The starting design was a 63-residue minibinder, built from a helix and four strands, that sat against a largely helical face of a response regulatory domain-containing protein from Roseivivax.

Target sequence: MDMRGRSVLVVEDDYLQAHEIGDFFRRTGATVLGPALTIGAAMKHAAVAEAAILDLDMAGRMVYPVAETLARRNVPFVFYTGRGRTDDLPAALRHVQIISKPVMPDALGDAFARLHDPQVDPWQDVERMLPMLRVWSRLLLKDPASADRLVERALYEAIAAVKRGEVPSGDRATWLFGKCTRVLERDGPEIMN

Starting design: DVEKVTVRMPKELFKALKRALAKYPNRKALDAKPKEVEIDGNRYRLEVIEDGDEVIFILERLN

Structure prediction before any mutation:
């Protein structure tokens, strides 16, 4: 598994377990956020993380706000637990994969491979983001035609980047907004004409 | 199909976008006031909230 250029949030209050999980992801090339030993630290990182592993065994239900933030951002994540208890999981989170402790490297690899399953359309989240991109561009620019060209060029740049081997981040919206900035810097006169 | 979407981005990305737009007279000012726009018969509201090192966009479909 190759996670170069991706950030992974590890939320675990046991320092030794957090370090072991962090070491696994660092060996895949990932940047490890945290490990977050408190929910407050985890919430800060949840805003930017591109993937996450969340310990269900942390003090009660405190991890659920972190998970909900990640879900709203369409960030792939898994839970893990030593106890197998999931009876109070919010309905919106019941489909999230749960891994048994101890966390084995191949179990982490399998879980994250399923989150990035080639059979799932890698552009599915982009389709959901298109209405937002159109609205956002119309709020940046006075004329609708320039706004539509900005979105079109950003999408073409995103497609080209994937073809060059760039892995879209787990936060597709931020990744696409970065493409908007890129094409404005490169093609601004053609977009505005 | 989008009823409400929240996007968080680093403030530096938002600054870079504003800088890239700065020389074009057809740019709009992005401020904290909610704005509404109609696209293809659908009305949308956008809020832009600055939160520390981040900017939060909240897009809501009104109809």
């Amino acid at each position: 598994m190759d996670m170069r250029g991706r950030s992974v949030l590890v939320v675990e209050d046991d320092y030794l377990q957090a370090h072991e999980i962090g070491d696994f992801f660092r060996r895949t090339g990932a940047t490890v956020l945290g490990p977050a030993l408190t929910i407050g630290a985890a919430m800060k990182h949840a805003a930017v993380a591109e993937a996450a592993i969340l310990d269900l065994d942390m003090a009660g239900r405190m991890v659920y706000p972190v998970a909900e933030t990640l879900a709203r951002r369409n960030v792939p994540f898994v839970f893990y637990t030593g106890r197998g208890r999931t009876d109070d999981l919010p309905a919106a989170l019941r489909h999230v994969q749960i891994i048994s402790k101890p966390v084995m490297p191949d179990a982490l690899g399998d879980a994250f491979a399923r989150l990035h399953d080639p059979q799932v359309d890698p552009w599915q989240d982009v389709e959901r983001m298109l209405p937002m991109l159109r609205v956002w561009s119309r709020l940046l620019l006075k004329d609708p035609a320039s706004a539509d060209r900005l979105v079109e060029r950003a999408l073409y740049e995103a497609i080209a980047a994937v073809k060059r081997g760039e892995v879209p981040s787990g936060d597709r919206a931020t990744w696409l907004f970065g493409k908007c900035t890129r094409v404005l810097e490169r093609d601004g006169p053609e977009i505005m004409n | 199909d989008v009823e409400k979407v929240t996007v968080r981005m680093p403030k530096e990305l938002f600054k870079a976008l504003k800088r890239a737009l700065a020389k074009y007279p057809n740019r709009k000012a992005l401020d904290a006031k909610p704005k509404e726009v109609e696209i293809d018969g659908n009305r949308y509201r956008l809020e832009v909230i600055e939160d520390g090192d981040e900017v939060i966009f909240i897009l809501e479909r009104l109809n």

Much of the interface was hydrophobic. The binder's strands laid V5, V7, V37, I39, Y44, L46, F57 and L59 across a target patch that included M132, V135, W136 and L139. Its helix brought L13, L17, A20 and L21 against the target's W136, L140, F177 and L184. In the loop after that helix, binder residues P25, N26 and K28 formed hydrogen bonds with the target between R138 and K142, and elsewhere the binder's D40 made a salt bridge with the target's R134.

Each variant was made from the working design, the best one at that point, and compared with it. All structures and effects described here were computed, and none was confirmed by experiment.

The mutation A16V was predicted to impair binding. A16 lay in the binder's helix and only grazed the target's T181. With valine there, the complex could not be modelled reliably, so the new contacts are unknown. Valine is bulkier than alanine and less at home in a helix, and either property may have mattered. The starting design remained the working design.

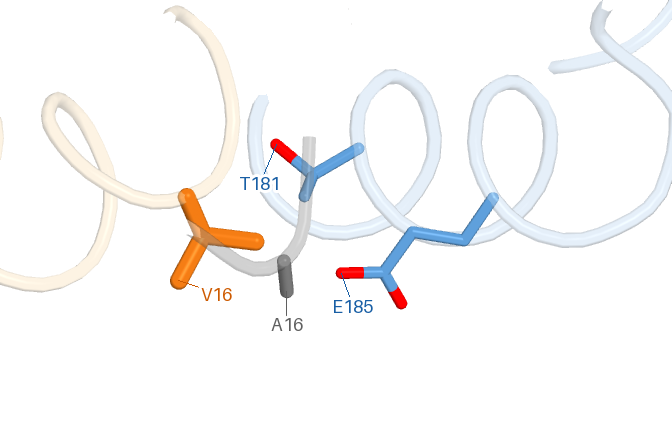
A16V beside target residues T181 and E185, with the old side chain in gray, the new one in orange and the target's residues in blue. Only one of the repeated predictions is pictured each time, with dashes for its possible hydrogen bonds; some don't hold up in repeat predictions, and the text doesn't count them.

For T6R, the predicted effect was neutral. Neither threonine nor arginine at this position in the binder's first strand kept a steady contact with the target, so the added charge had no lasting partner. Elsewhere, binder V2 and V37 picked up the target's M132 and L139, respectively, while binder L13 lost the target's F177. The mutation was not kept.

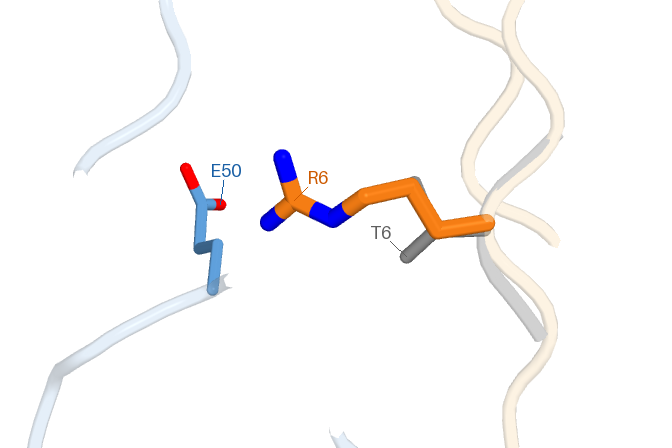
T6R with target residue E50, the old binder laid onto the new pose.

R27G was predicted to boost binding greatly. Arginine and glycine alike made only glancing contact with the target's L140, L141 and K142 from this loop position, but the binder as a whole shifted. Its N26 gained a hydrogen bond to the backbone of target K142, its V2 reached R128 and its V5 reached F177. In exchange, binder V7 left M132, and binder M9 and L13 left F177. Glycine allows backbone angles that other residues resist, which may have helped the loop settle in this design. The variant became the working design.

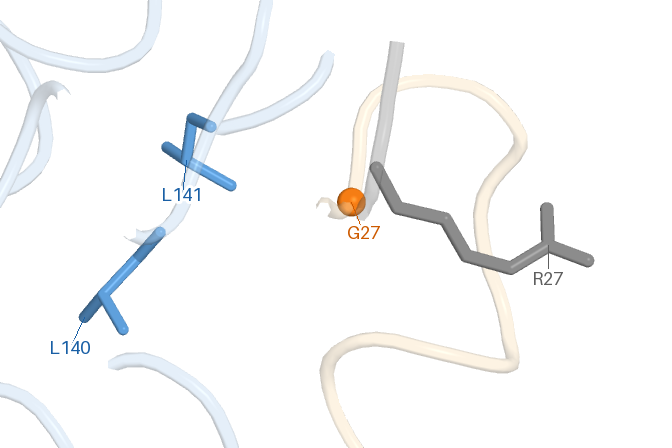
R27G next to target residues L140 and L141.

T6L left predicted binding about the same. In the shifted pose, the binder's T6 skimmed the target's D171, A173 and T174, and leucine did no more. These small or polar neighbors apparently offered little surface for a larger hydrophobic group. Binder L30 gained a contact with target L140, but the working design did not change.

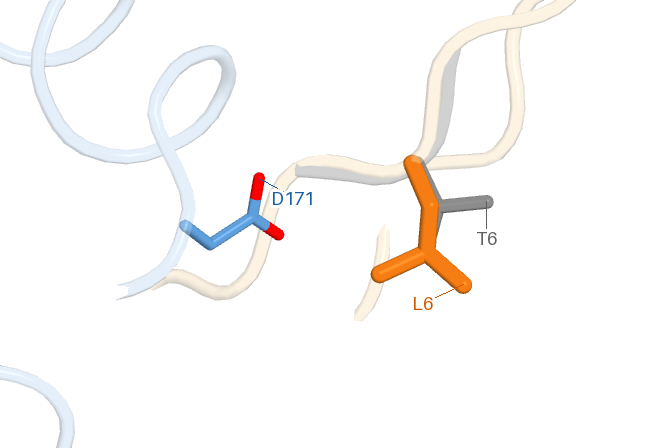
T6L near target residue D171, the old binder laid onto the new pose.

The predicted effect of L59V was strongly negative. From the binder's fourth strand, L59 had rested against the target's M132, V135, W136 and L139, whereas the shorter valine reached only L139. The pose shifted, with binder V2 trading the target's R128 for P131 and M132, binder M9 gaining W136 and binder Y44 losing M132. Valine is hydrophobic too, so the likely problem was too little reach to fill this patch. L59 was retained.

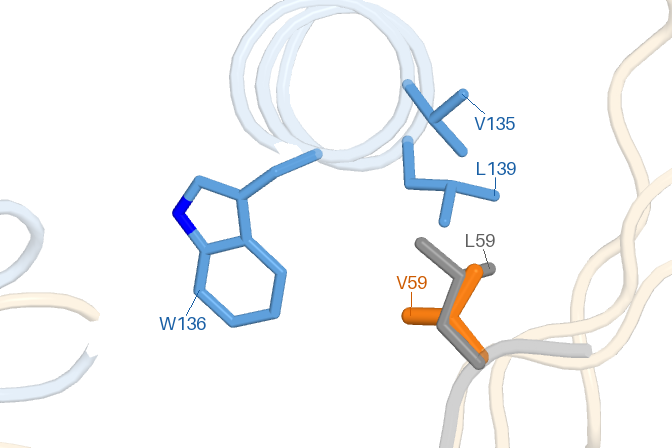
L59V with target residues V135, W136 and L139, the old binder laid onto the new pose.

A variant combining A20Y, N26D, L59Y and R61I was predicted to diminish binding sharply. In the binder's helix, A20 had lightly brushed the target's L184 and E185, and in the fourth strand R61 had brushed M132 while L59 covered the hydrophobic patch. Binder N26 had hydrogen-bonded to the target's K142, D143 and S146 and leaned on M192.

The variant gave no dependable pose, and no single mutation can be blamed. Aspartate lacks asparagine's side-chain hydrogen bond donor and would bring a negative charge near target D143, while either tyrosine might crowd the interface. The whole set was discarded.

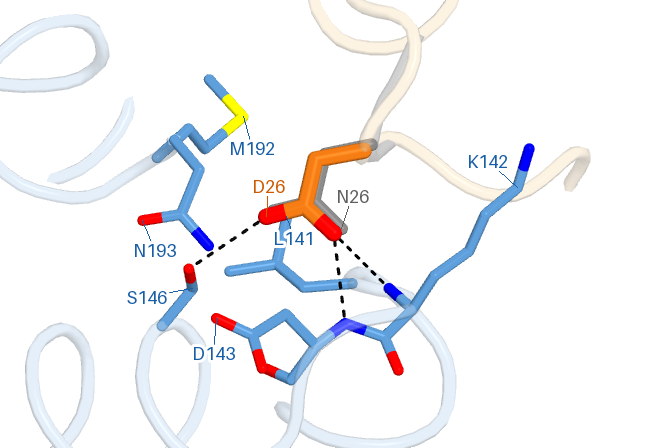
N26D among target residues L141, K142, D143, S146, M192 and N193.

R8K made no appreciable difference to predicted binding. In the binder's first strand, R8 had lain against the target's R72 and hydrogen-bonded to T174 through its own backbone. Lysine lost the R72 contact but kept the bond, as is reasonable for an interaction that does not use the side chain. The working design kept R8.

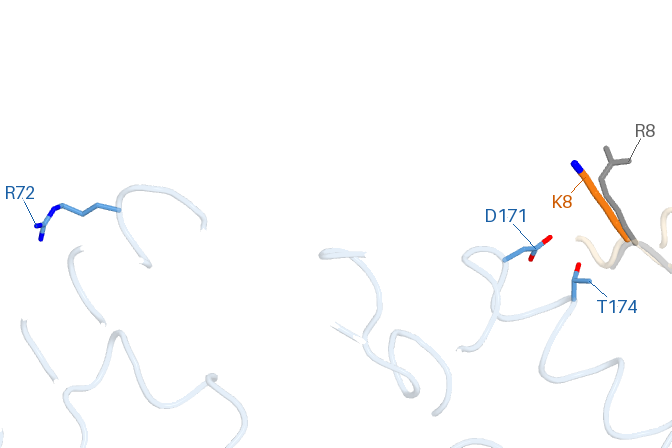
R8K with target residues R72, D171 and T174.

Together, V5I, T6L, G27R and F57V were predicted to improve binding. The pose shifted again. In the binder's first strand, V5 had contacted the target's M132 and F177, whereas I5 contacted M132 and V135, and L6 now met the target's L33. The restored R27 skirted the same target residues as glycine had. In the fourth strand, V57 preserved the contact that phenylalanine had made with target W136. Binder V2 moved from the target's R128 to P131 and V135, and binder V7 gained T174, while binder Y24 lost P189 and V37 lost L139.

Isoleucine and valine both suit strands and hydrophobic surfaces, but the gain cannot be assigned to any one mutation. T6L had been neutral alone, and the return of arginine showed that glycine at position 27 was not essential in this combination. All four mutations passed into the new working design.

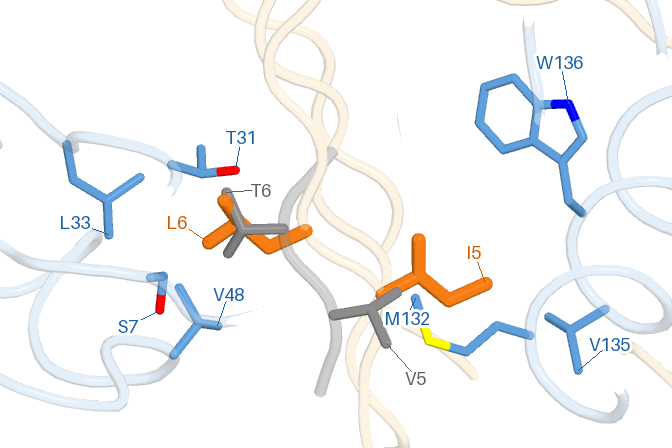
V5I and T6L with target residues including L33, M132, V135 and W136, the old binder laid onto the new pose.

L21N was predicted to impair binding severely. From the binder's helix, L21 had nestled against the target's L140 and L184. Asparagine gave up that packing for a hydrogen bond to the backbone of L140, and the nearby binder loop lost bonds from P25 to target K142 and from N26 to the backbone of K142 and D143. A new hydrogen bond thus seemed poor compensation for a leucine that may also have steadied the loop. L21 stayed.

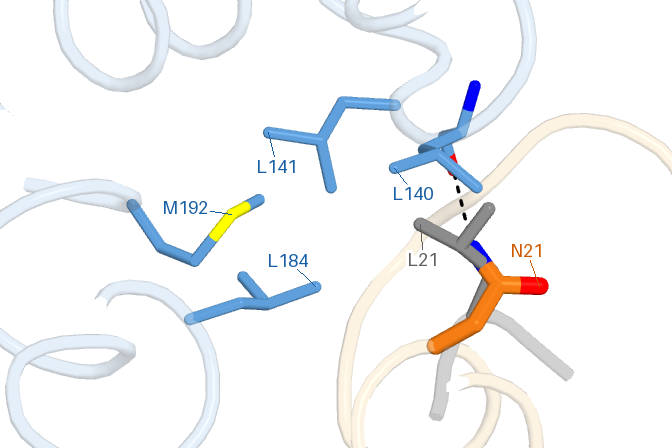
L21N among target residues L140, L141, L184 and M192.

With I5V, L6T, L13E and P25L combined, the predicted effect was strongly negative. The first two mutations restored the binder's original residues, replacing side chains that had met the target's M132, V135 and L33. L13E put a charge where the binder's helix had touched the target's G178 and T181, and P25L removed a rigid loop residue whose backbone had bonded to target K142. No trustworthy placement emerged. A poorly solvated glutamate or a loosened loop could have contributed, but the causes cannot be separated, and the variant was dropped.

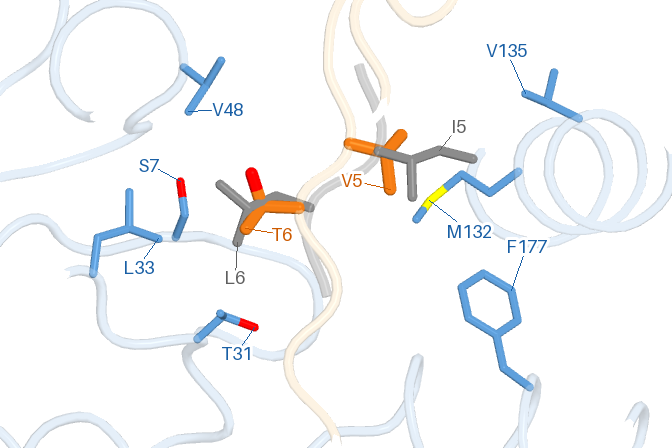
I5V and L6T with target residues including L33, M132, V135 and F177, the variant laid onto the earlier design's pose.

The mutation K28N was predicted to diminish binding. The binder's loop residue K28 had stretched along the target from L139 to K142 and donated a hydrogen bond to the backbone of R138. Asparagine kept the backbone-to-backbone bond with L140 and bonded to the backbone of L139, but it no longer reached R138 or packed against L140 and L141. Binder L59 gained target L139, while binder V7, L13 and P25 lost contacts. Lysine's long hydrocarbon stem probably mattered as well as its charged tip, and K28 was kept.

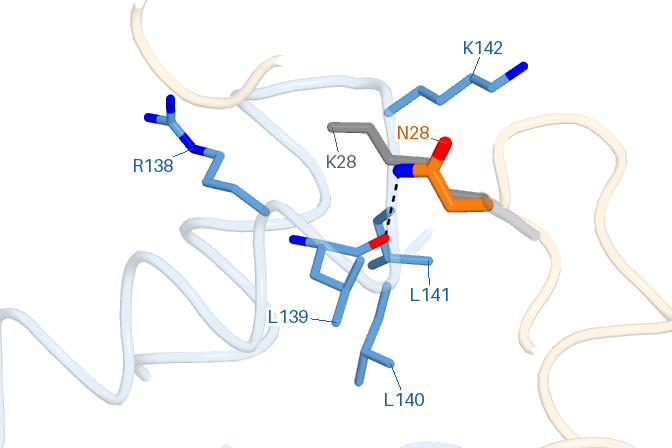
K28N alongside target residues R138, L139, L140, L141 and K142.

Predicted binding was essentially unchanged by E54N. E54, in the binder's fourth strand, had no consistent target contact, and asparagine came only marginally close to the target's A71 and R72. Binder L6 gained a contact with target H95, and binder R8 gained packing and a hydrogen bond with A71, without a clear net benefit. The mutation was not carried forward.

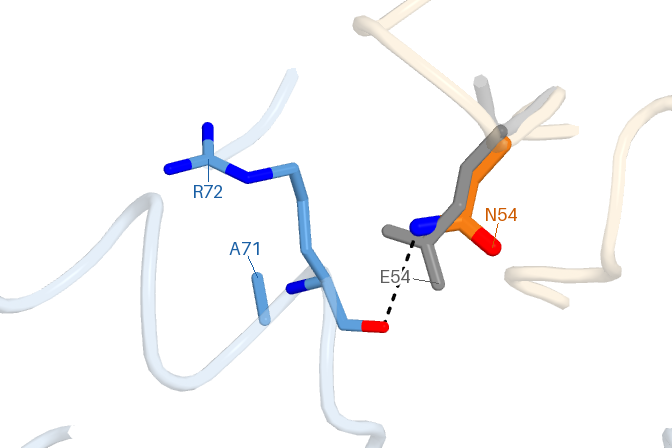
E54N near target residues A71 and R72, the old binder laid onto the new pose.

I5E was predicted to impair binding heavily. The binder's I5 had covered the target's M132 and V135, and glutamate held on to M132 alone. Binder M9, V37 and Y44 gained hydrophobic contacts, but binder V7 lost target T174, and P25 and N26 each lost a hydrogen bond to target K142. Placing a carboxylate against a nonpolar surface costs it water without supplying a partner, a plausible source of the penalty. The working design kept I5.

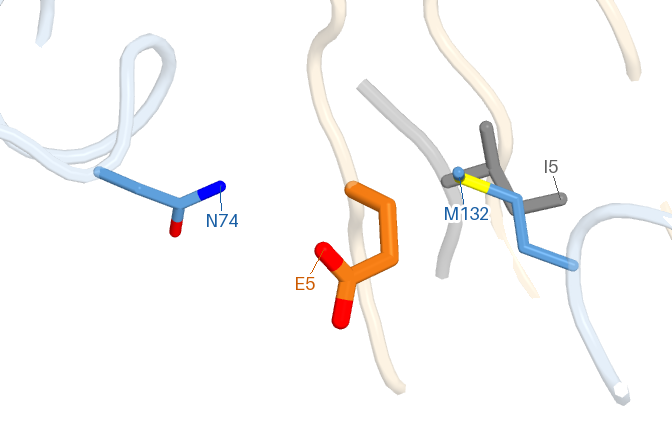
I5E with target residues N74 and M132, the old binder laid onto the new pose.

For V57T, the predicted effect was negative. Threonine has nearly the shape of valine and still touched the target's W136, but it replaces a methyl group with a hydroxyl. Further away, binder L13 lost target G178, P25 lost its bond to K142 and N26 lost M192. Since phenylalanine and valine had both been accommodated here, polarity seemed a likelier problem than size. V57 was retained.

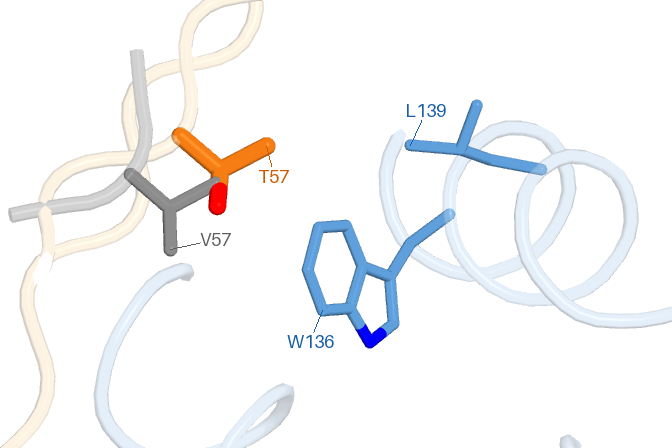
V57T against target residues W136 and L139.

L13A was predicted to boost binding. The binder's helix residue L13 had contacted the target's G178 and T181, while alanine made no steady target contact, so the contacts do not explain the gain. Alanine's preference for helices or relief of crowding might have helped. The mutation was kept.

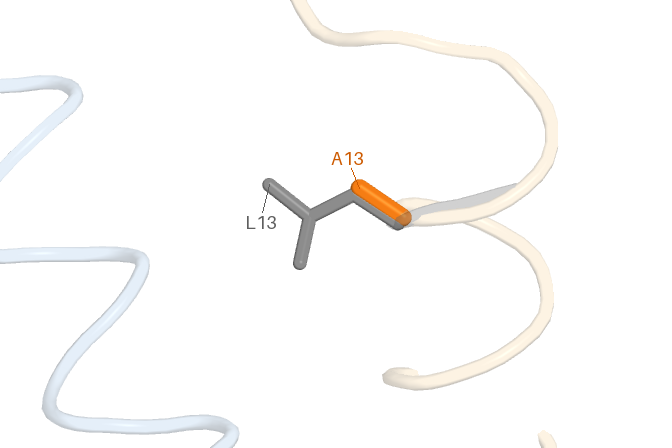
L13A, the old binder laid onto the new pose, with no target residue close enough to be drawn.

This variant was the best design overall. It differed from the start by V5I, T6L, L13A and F57V, with position 27 back to arginine. Its interface was modelled with confidence, and it was predicted to bind far better than the starting design.

Final design: DVEKILVRMPKEAFKALKRALAKYPNRKALDAKPKEVEIDGNRYRLEVIEDGDEVIVILERLN

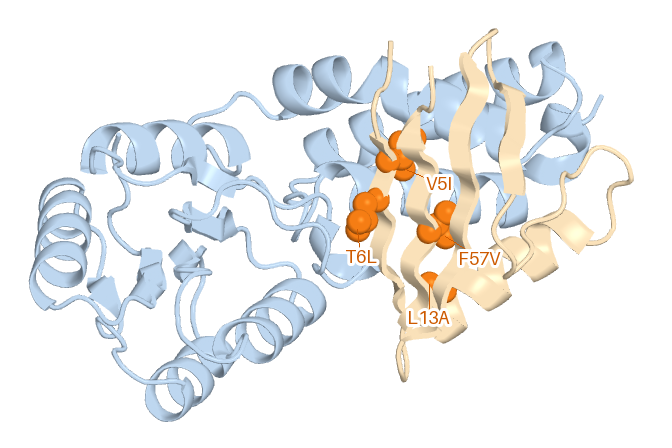
The whole final complex, with the target in pale blue, the binder in pale orange and the side chains that differ from the start as orange spheres.

Against this target, the predictions favored nonpolar cover for the patch formed by its M132, V135, W136 and L139. On the binder, that meant hydrophobic residues such as I5 and V57, supported by V2, V7, M9, I39 and L46. They also favored leucine over valine at binder position 59, although L59 was not among the final model's main contacts. From the binder's helix, L21 suited the target's L140 and L184, flanked by L17 and A20, and alanine was preferred to leucine at position 13 and to valine at position 16.

The favored polar contacts lay alongside this core. Binder N26 bonded to the target's K142, D143 and S146, the long K28 reached the backbone of R138, and D40 paired with R134 and R138, though neither N26 nor D40 was tested alone. The single mutations tried at binder positions 6, 8 and 54 made little difference, and the value of glycine at position 27 outside the design where it was introduced remained unclear. The changes the predictions argued against most clearly were a charged or polar side chain at binder position 5, 21 or 57, and a shorter one at position 28 or 59.